Student: The target is the transcription factor S-II-related protein of Acanthamoeba polyphaga mimivirus.

Target sequence: MTTVIEFYISDKEREIVIEQLLEFFPKKKNCKDIEKGIYDFTKQYCKSDNSYLRLAQAIYIDCAKNIMFNLKDENNHTIKKIKKLIDKNKYNAYNLAFLNPEELNKDNWIKIIARKQMTEETLNQMATVEWKPCYACKNTSYHFYQLQTRSADEPMTTFYICKNCMKTYKVNN

Starting binder: SERERLRERFERGADRIIDLYDERLRELLARARSEEERRAVRAAVDIFMRHALQAEGGQYLQALEAA

Predicted complex (target, then binder):
Amino acid sequence: MTTVIEFYISDKEREIVIEQLLEFFPKKKNCKDIEKGIYDFTKQYCKSDNSYLRLAQAIYIDCAKNIMFNLKDENNHTIKKIKKLIDKNKYNAYNLAFLNPEELNKDNWIKIIARKQMTEETLNQMATVEWKPCYACKNTSYHFYQLQTRSADEPMTTFYICKNCMKTYKVNN
Amino acid sequence: SERERLRERFERGADRIIDLYDERLRELLARARSEEERRAVRAAVDIFMRHALQAEGGQYLQALEAA
């Protein structure tokens, strides 16, 4: 059993990805640049610890698939704009593989990312209250907030978020 | 509907991934001993999370295509 594992993606697999990208990009140079980005992203992923070298093939395939599924998605206006720039040589095709999810597909991701940012900042600024012991962890300190989750004629709904375990309790007032 | 169920599964998975890597980042930063180490930790967690989110998004788009 060999103890040395090096970063490896077969030349055959790389050529398959380049050929698949030709469906979307007429200039083979752009396909090669995108594939080089996928290859380098995977290599960078595996660079942090040699134990990740066994994952290289899986990470590489996942990255290639993600890009291609976004290119196929008729509703992804973000990647269509980037594709036009790549076709005109106004955007470095290599960078496509390094984009954040919302930079590659705004409509799928922007609400998820914004919600996480807003939740974290909102929690830091939220009022805290002492309330009954959490059924899960017995902590008594909570964030709380209120939303109108029903018609305007009904009372607002209060949500208590345990500061220790983050379990959420809904109370209709 | 099936499309609404696929969307909900995707959002839950994405939220779980973000929470996991936020927690991992905090743990690693607490152990870092220099600004160079903090920068390296942030770069590594960023690339790990980016891949995980990409894979989740790709699986969602694949499932939508099949539906």

Tutor: Every structure and outcome here reflects a computed view of the interface, not a laboratory measurement.

Student: The first design is F48→M + M49→E + H51→Y + A55→V. Binder F48 touches target Y45, S48 and Y52, while H51 meets target F41, Y45, I59 and D62. What happens?

Tutor: It comes out slightly ahead in the prediction and becomes the working design. Y51 adds target C63 and V55 rests against target D62, while M48 keeps only Y45. Fuller packing may help, but no replacement earns individual credit.

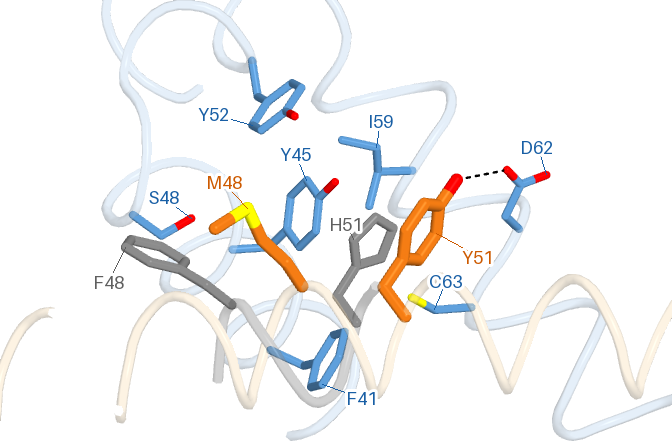
Binder H51→Y and F48→M, old side chains gray and new ones orange, with target residues including Y45 and D62 in blue. Each close-up shows one of several predicted models, with close polar atoms joined by dashes; the text counts only contacts that most of the models share.

Student: What about Y51→H + Q54→M + V55→R + G58→A? Binder Q54 contacts target N66, and G58 grazes target N66 and F69.

Tutor: Predicted binding is far weaker. R55 forms a salt bridge with target D62, but the binder sits differently, with M54 against target P101, W109 and I112. The new side chains may not fit the earlier arrangement.

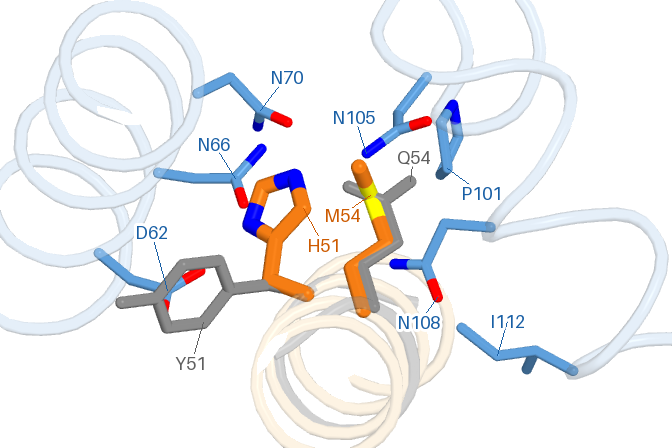
Y51→H and Q54→M with target D62, N66, P101 and I112.

Student: And Y51→H + Q62→W? Binder Y51 hydrogen-bonds to target D62, and Q62 lies against target F69.

Tutor: This comes out ahead in the prediction and is carried forward. H51 keeps target F41, Y45 and I59, and W62 stays on F69. Binder Q54 now reaches target L99 and P101, so neighbouring adjustments may contribute.

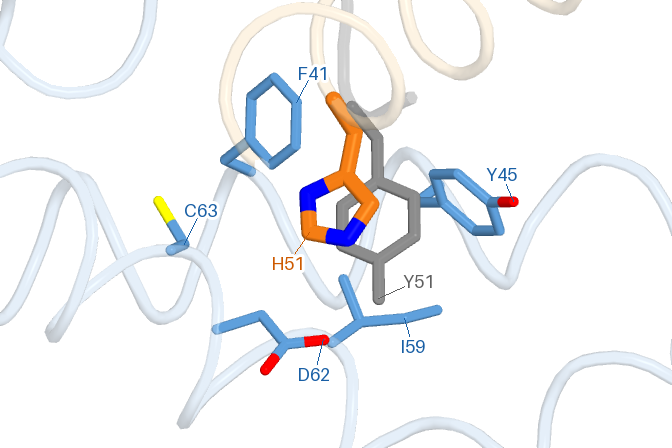
Y51→H with target F41, Y45, I59 and D62.

Student: How does R26→V + I47→L + L53→K + G57→Y fare? Binder R26 touches target C165 and M166, I47 meets target F41, Q44 and Y45, and L53 meets target P101 and W109.

Tutor: It falls far behind in the prediction, with no reliable placement. Putting charged lysine against a nonpolar patch is one possible cause.

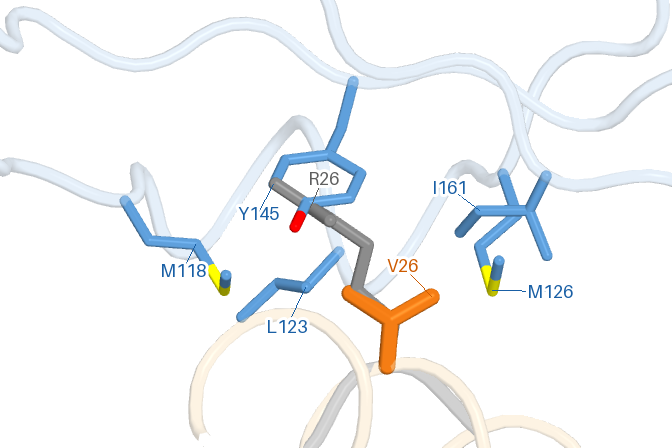
R26→V with target M118, L123, M126, Y145 and I161.

Student: What does W62→Q do alone, where the tryptophan leans on target F69?

Tutor: It is predicted to be slightly helpful, and the working design adopts it. Glutamine also touches F69, so the large ring seems unnecessary. The earlier gain therefore points to binder H51.

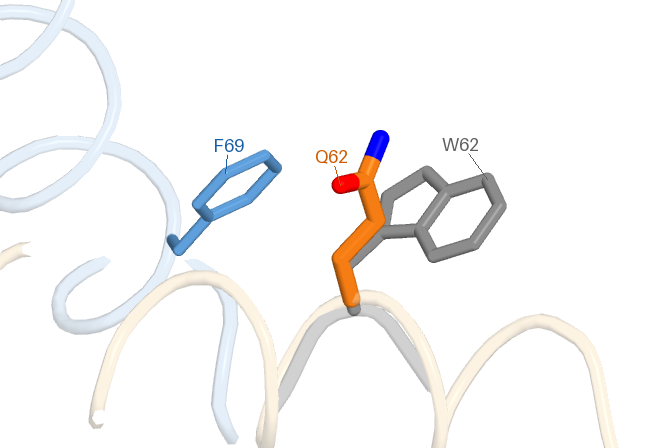
W62→Q beside target F69.

Student: Consider M48→F + E49→M + Q54→M + V55→R. Binder Q54 hydrogen-bonds to the backbone of target L99, and V55 touches target D62.

Tutor: Predicted binding is weaker, despite a salt bridge from R55 to D62. M54 lies against target N66, P101 and L104, but its side chain cannot donate glutamine's hydrogen bond, which may matter.

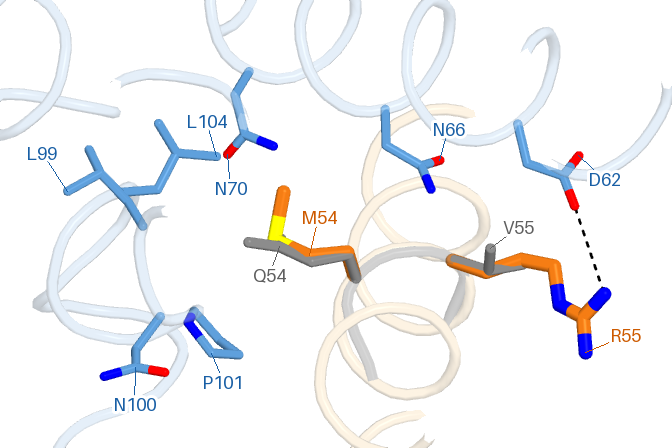
Q54→M and V55→R with target D62, N66, L99 and P101.

Student: What of A30→E + A44→Q? Binder A30 has no lasting contact, and A44 only brushes target S48.

Tutor: The pair is predicted to be harmless but no better, so the working design stands. E30 pairs with target K167, and Q44 hydrogen-bonds to target S48 and the Y45 backbone. These bonds may merely replace ones made with water.

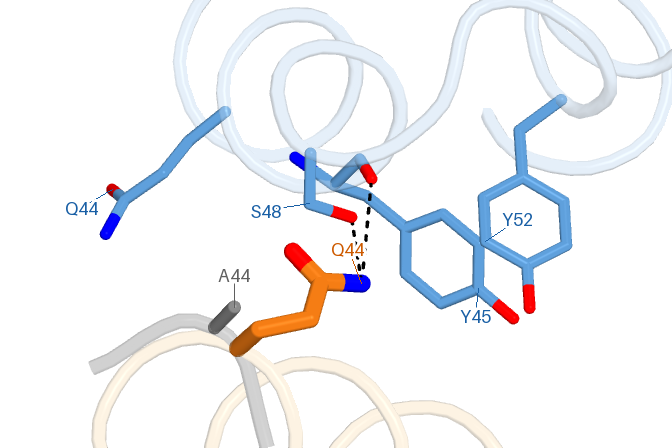
A44→Q with target Q44, Y45, S48 and Y52.

Student: And G58→W + Y60→I + L61→N + Q62→V? Binder Y60 touches target N108, while L61 covers target F69, N70 and D73.

Tutor: This lands far behind in the prediction, and its position is uncertain. Losing leucine's packing or crowding in tryptophan could be responsible.

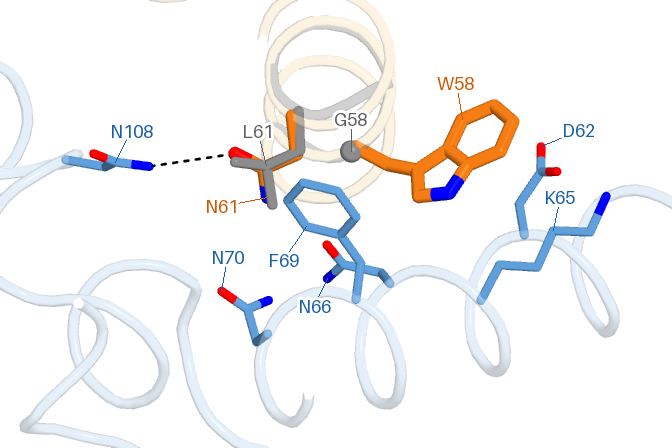
L61→N and G58→W with target K65, N66, F69 and N70.

Student: Binder R7 hydrogen-bonds to the backbone of target N108. What follows from R7→E?

Tutor: It is predicted to be very harmful, leaving no trustworthy arrangement. Glutamate reverses the charge and cannot donate a hydrogen bond to a backbone carbonyl, so an anchor is plausibly lost.

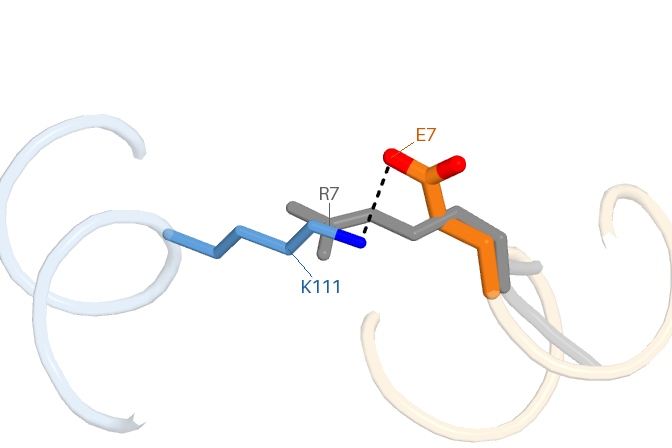
R7→E with target K111.

Student: Binder A14 sits against target W109 and I112. How about A14→Y?

Tutor: Predicted binding is much weaker, and the binder cannot be placed with confidence. Alanine probably permits a close approach that leaves no room for a ring.

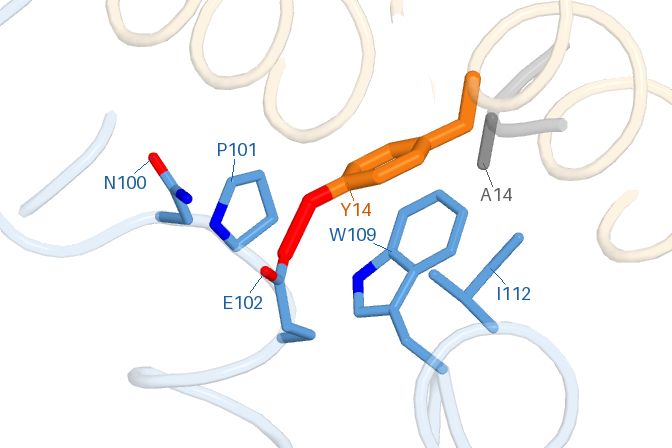
A14→Y with target P101, W109 and I112.

Student: Next is L29→M + R50→S + Q54→W + Q62→I. Binder R50 hydrogen-bonds to target N100 and the F98 backbone, and Q54 to the target's L99 backbone.

Tutor: The prediction puts it far behind, without dependable contacts. Serine is probably too short to replace arginine's bonds, and tryptophan may be too bulky.

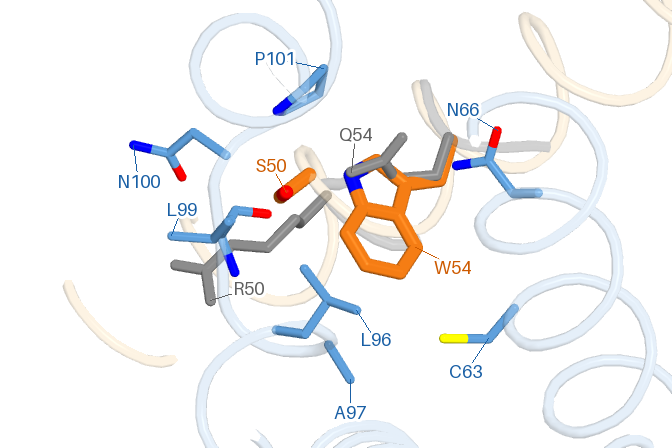
Q54→W and R50→S with target N66, L99, N100 and P101.

Student: What about V41→I + M48→P + Q54→H + G58→A? Binder V41 makes no steady contact, while M48 rests on target Y45 and Y52.

Tutor: Together they are predicted to be very harmful, and no convincing complex emerges. Proline could disturb the binder's second helix, though its effect is not isolated.

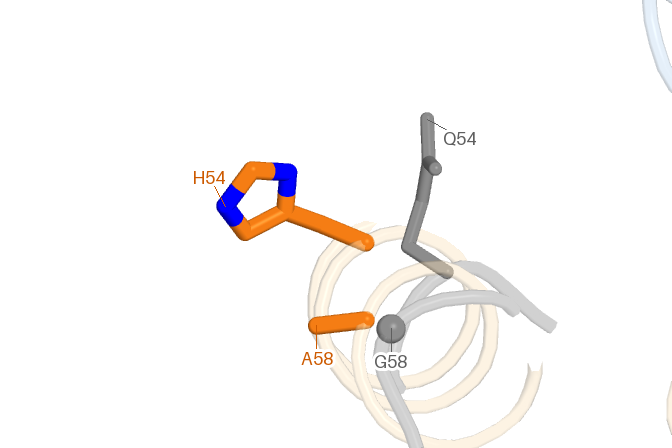
Q54→H and G58→A, with no target residue near enough to draw.

Student: And A44→G + M48→F + Q54→M + Q62→E? Their target neighbours include S48, Y45, L99 and F69, respectively.

Tutor: Predicted binding is far weaker. F48 adds target S48, E62 keeps F69, and M54 shifts to target C63 and N66. The lost L99 bond or a helix loosened by glycine might contribute.

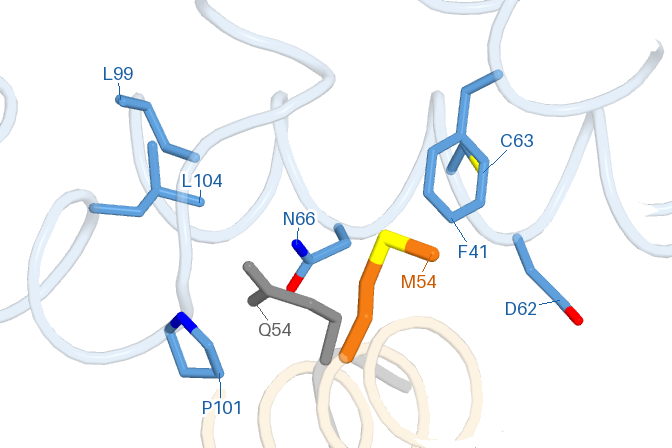
Q54→M with target C63, N66, L99 and P101.

Student: How does A44→Q + M48→D + R50→V + H51→F do? Binder R50 holds target F98 and N100, while M48 and H51 share target Y45.

Tutor: It comes out far behind in the prediction. F51 packs broadly, but V50 touches only target F41, and D48 brings a charge against Y45. That charge and the missing arginine bonds are plausible costs.

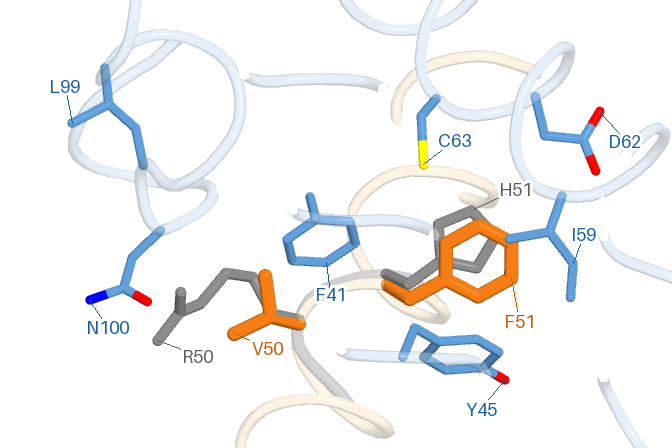
H51→F and R50→V with target F41, Y45, D62 and N100.

Student: Binder G58 hardly reaches target N66 and F69. What does G58→T do?

Tutor: Predicted binding is stronger, making this the working design. Threonine nestles against target K65 and F69 and hydrogen-bonds to N66, while binder H51 regains its bond to target D62. A small polar side chain seems to fill unused space.

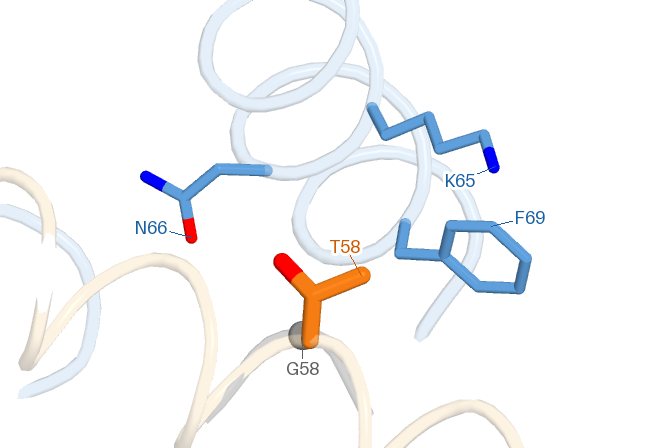
G58→T with target K65, N66 and F69.

Student: What about M48→F alone, where methionine touches target Y45 and Y52?

Tutor: The prediction is essentially unchanged, and methionine stays. Phenylalanine meets the same two tyrosines, suggesting that either hydrophobic side chain serves.

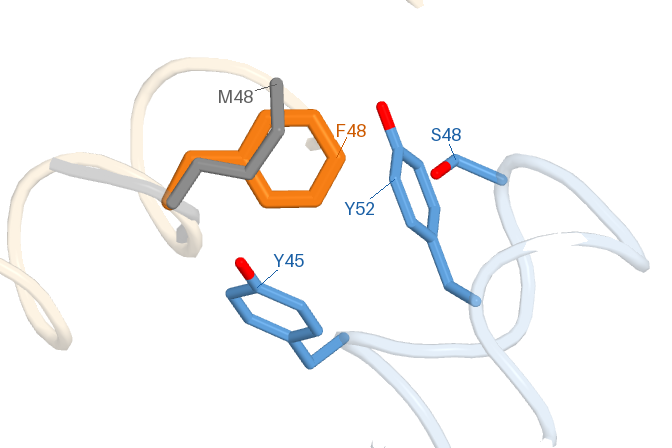
M48→F with target Y45, S48 and Y52.

Student: Take D19→A + M48→P + E49→R + T58→G. Binder D19 skims target K116, and T58 contacts target K65, N66 and F69.

Tutor: It comes out behind in the prediction. P48 loses target Y52, and G58 has only a backbone hydrogen bond to N66. Giving up threonine's packing probably explains some of this, and proline may strain the helix.

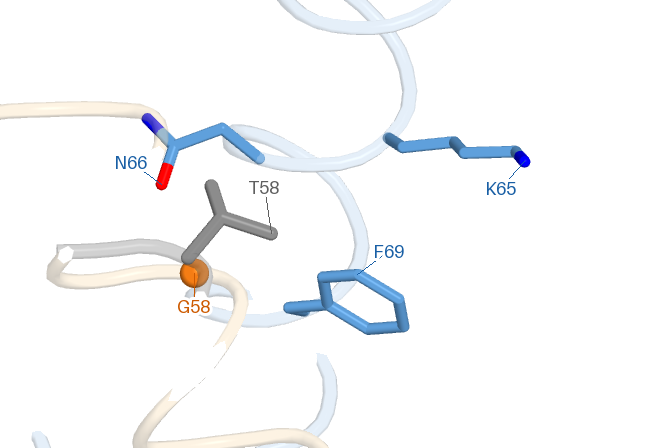
T58→G with target K65, N66 and F69.

Student: Binder R26 now only grazes target M166. What happens with R26→F?

Tutor: It is predicted to be very harmful, with no reliable placement of the binder. So faint a contact does not explain the loss.

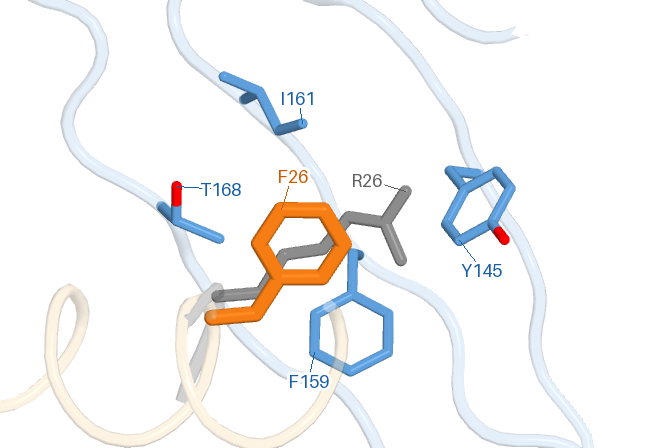
R26→F with target Y145, F159, I161 and T168.

Student: And E11→R + H51→Y? Binder E11 rests on target I112, and H51 meets target F41, Y45, I59 and D62.

Tutor: Predicted binding is weaker. Y51 adds target C63, but R11 nearly loses I112. This fits the earlier preference for histidine, though either replacement could contribute.

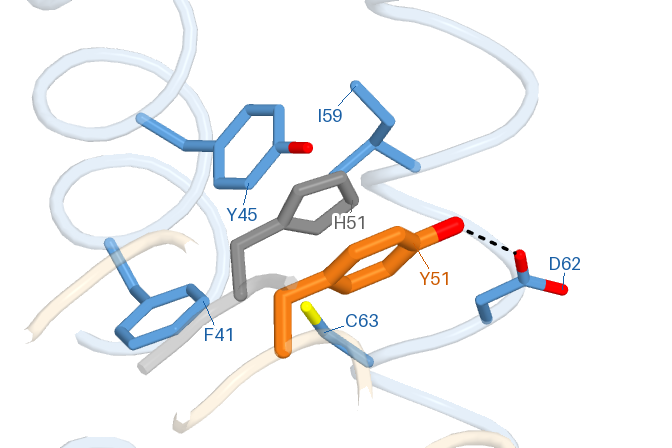
H51→Y with target F41, Y45, I59, D62 and C63.

Student: Which design is best overall?

Tutor: The one carrying F48→M + M49→E + A55→V + G58→T, which comes out far ahead of the start in the prediction and has a confidently modelled interface.

Its sequence: SERERLRERFERGADRIIDLYDERLRELLARARSEEERRAVRAAVDIMERHALQVEGTQYLQALEAA

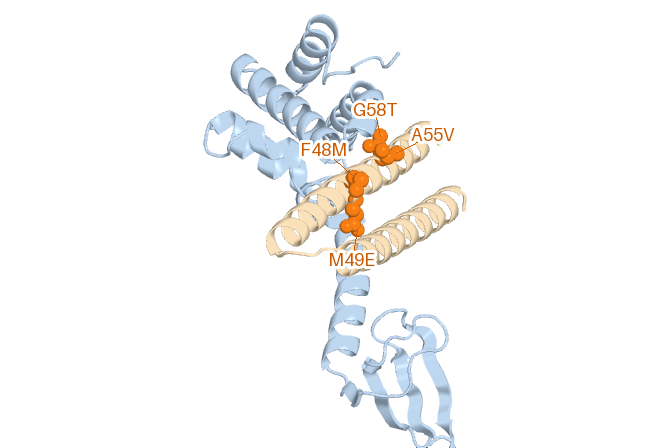
The whole final complex, target pale blue and binder pale orange, with side chains that differ from the start as orange spheres.

Student: What does this target want from a binder?

Tutor: On the binder's first helix, the predictions favor arginine at 7 for the backbone of target N108, and small alanine at 14, beside binder F10, against target W109 and I112. Binder D15 pairs with target R115, though it is never varied. Arginine also beats phenylalanine at 26, for unclear reasons.

On the second helix, they favor methionine or phenylalanine at 48 against target Y45 and Y52, histidine over tyrosine at 51 near target D62, and threonine over glycine at 58 beside target N66 and F69. Glutamine suffices at 62. Binder I47, L53, V55 and L61 supply nonpolar packing, with polar R50 and Q54 alongside, although the evidence for these comes only from combined replacements.

The predictions argue against reversing the charge at 7 or adding an aromatic ring at 14 or 26, and less certainly against proline at 48 or replacing glutamine at 54. Extra salt bridges do not guarantee stronger predicted binding.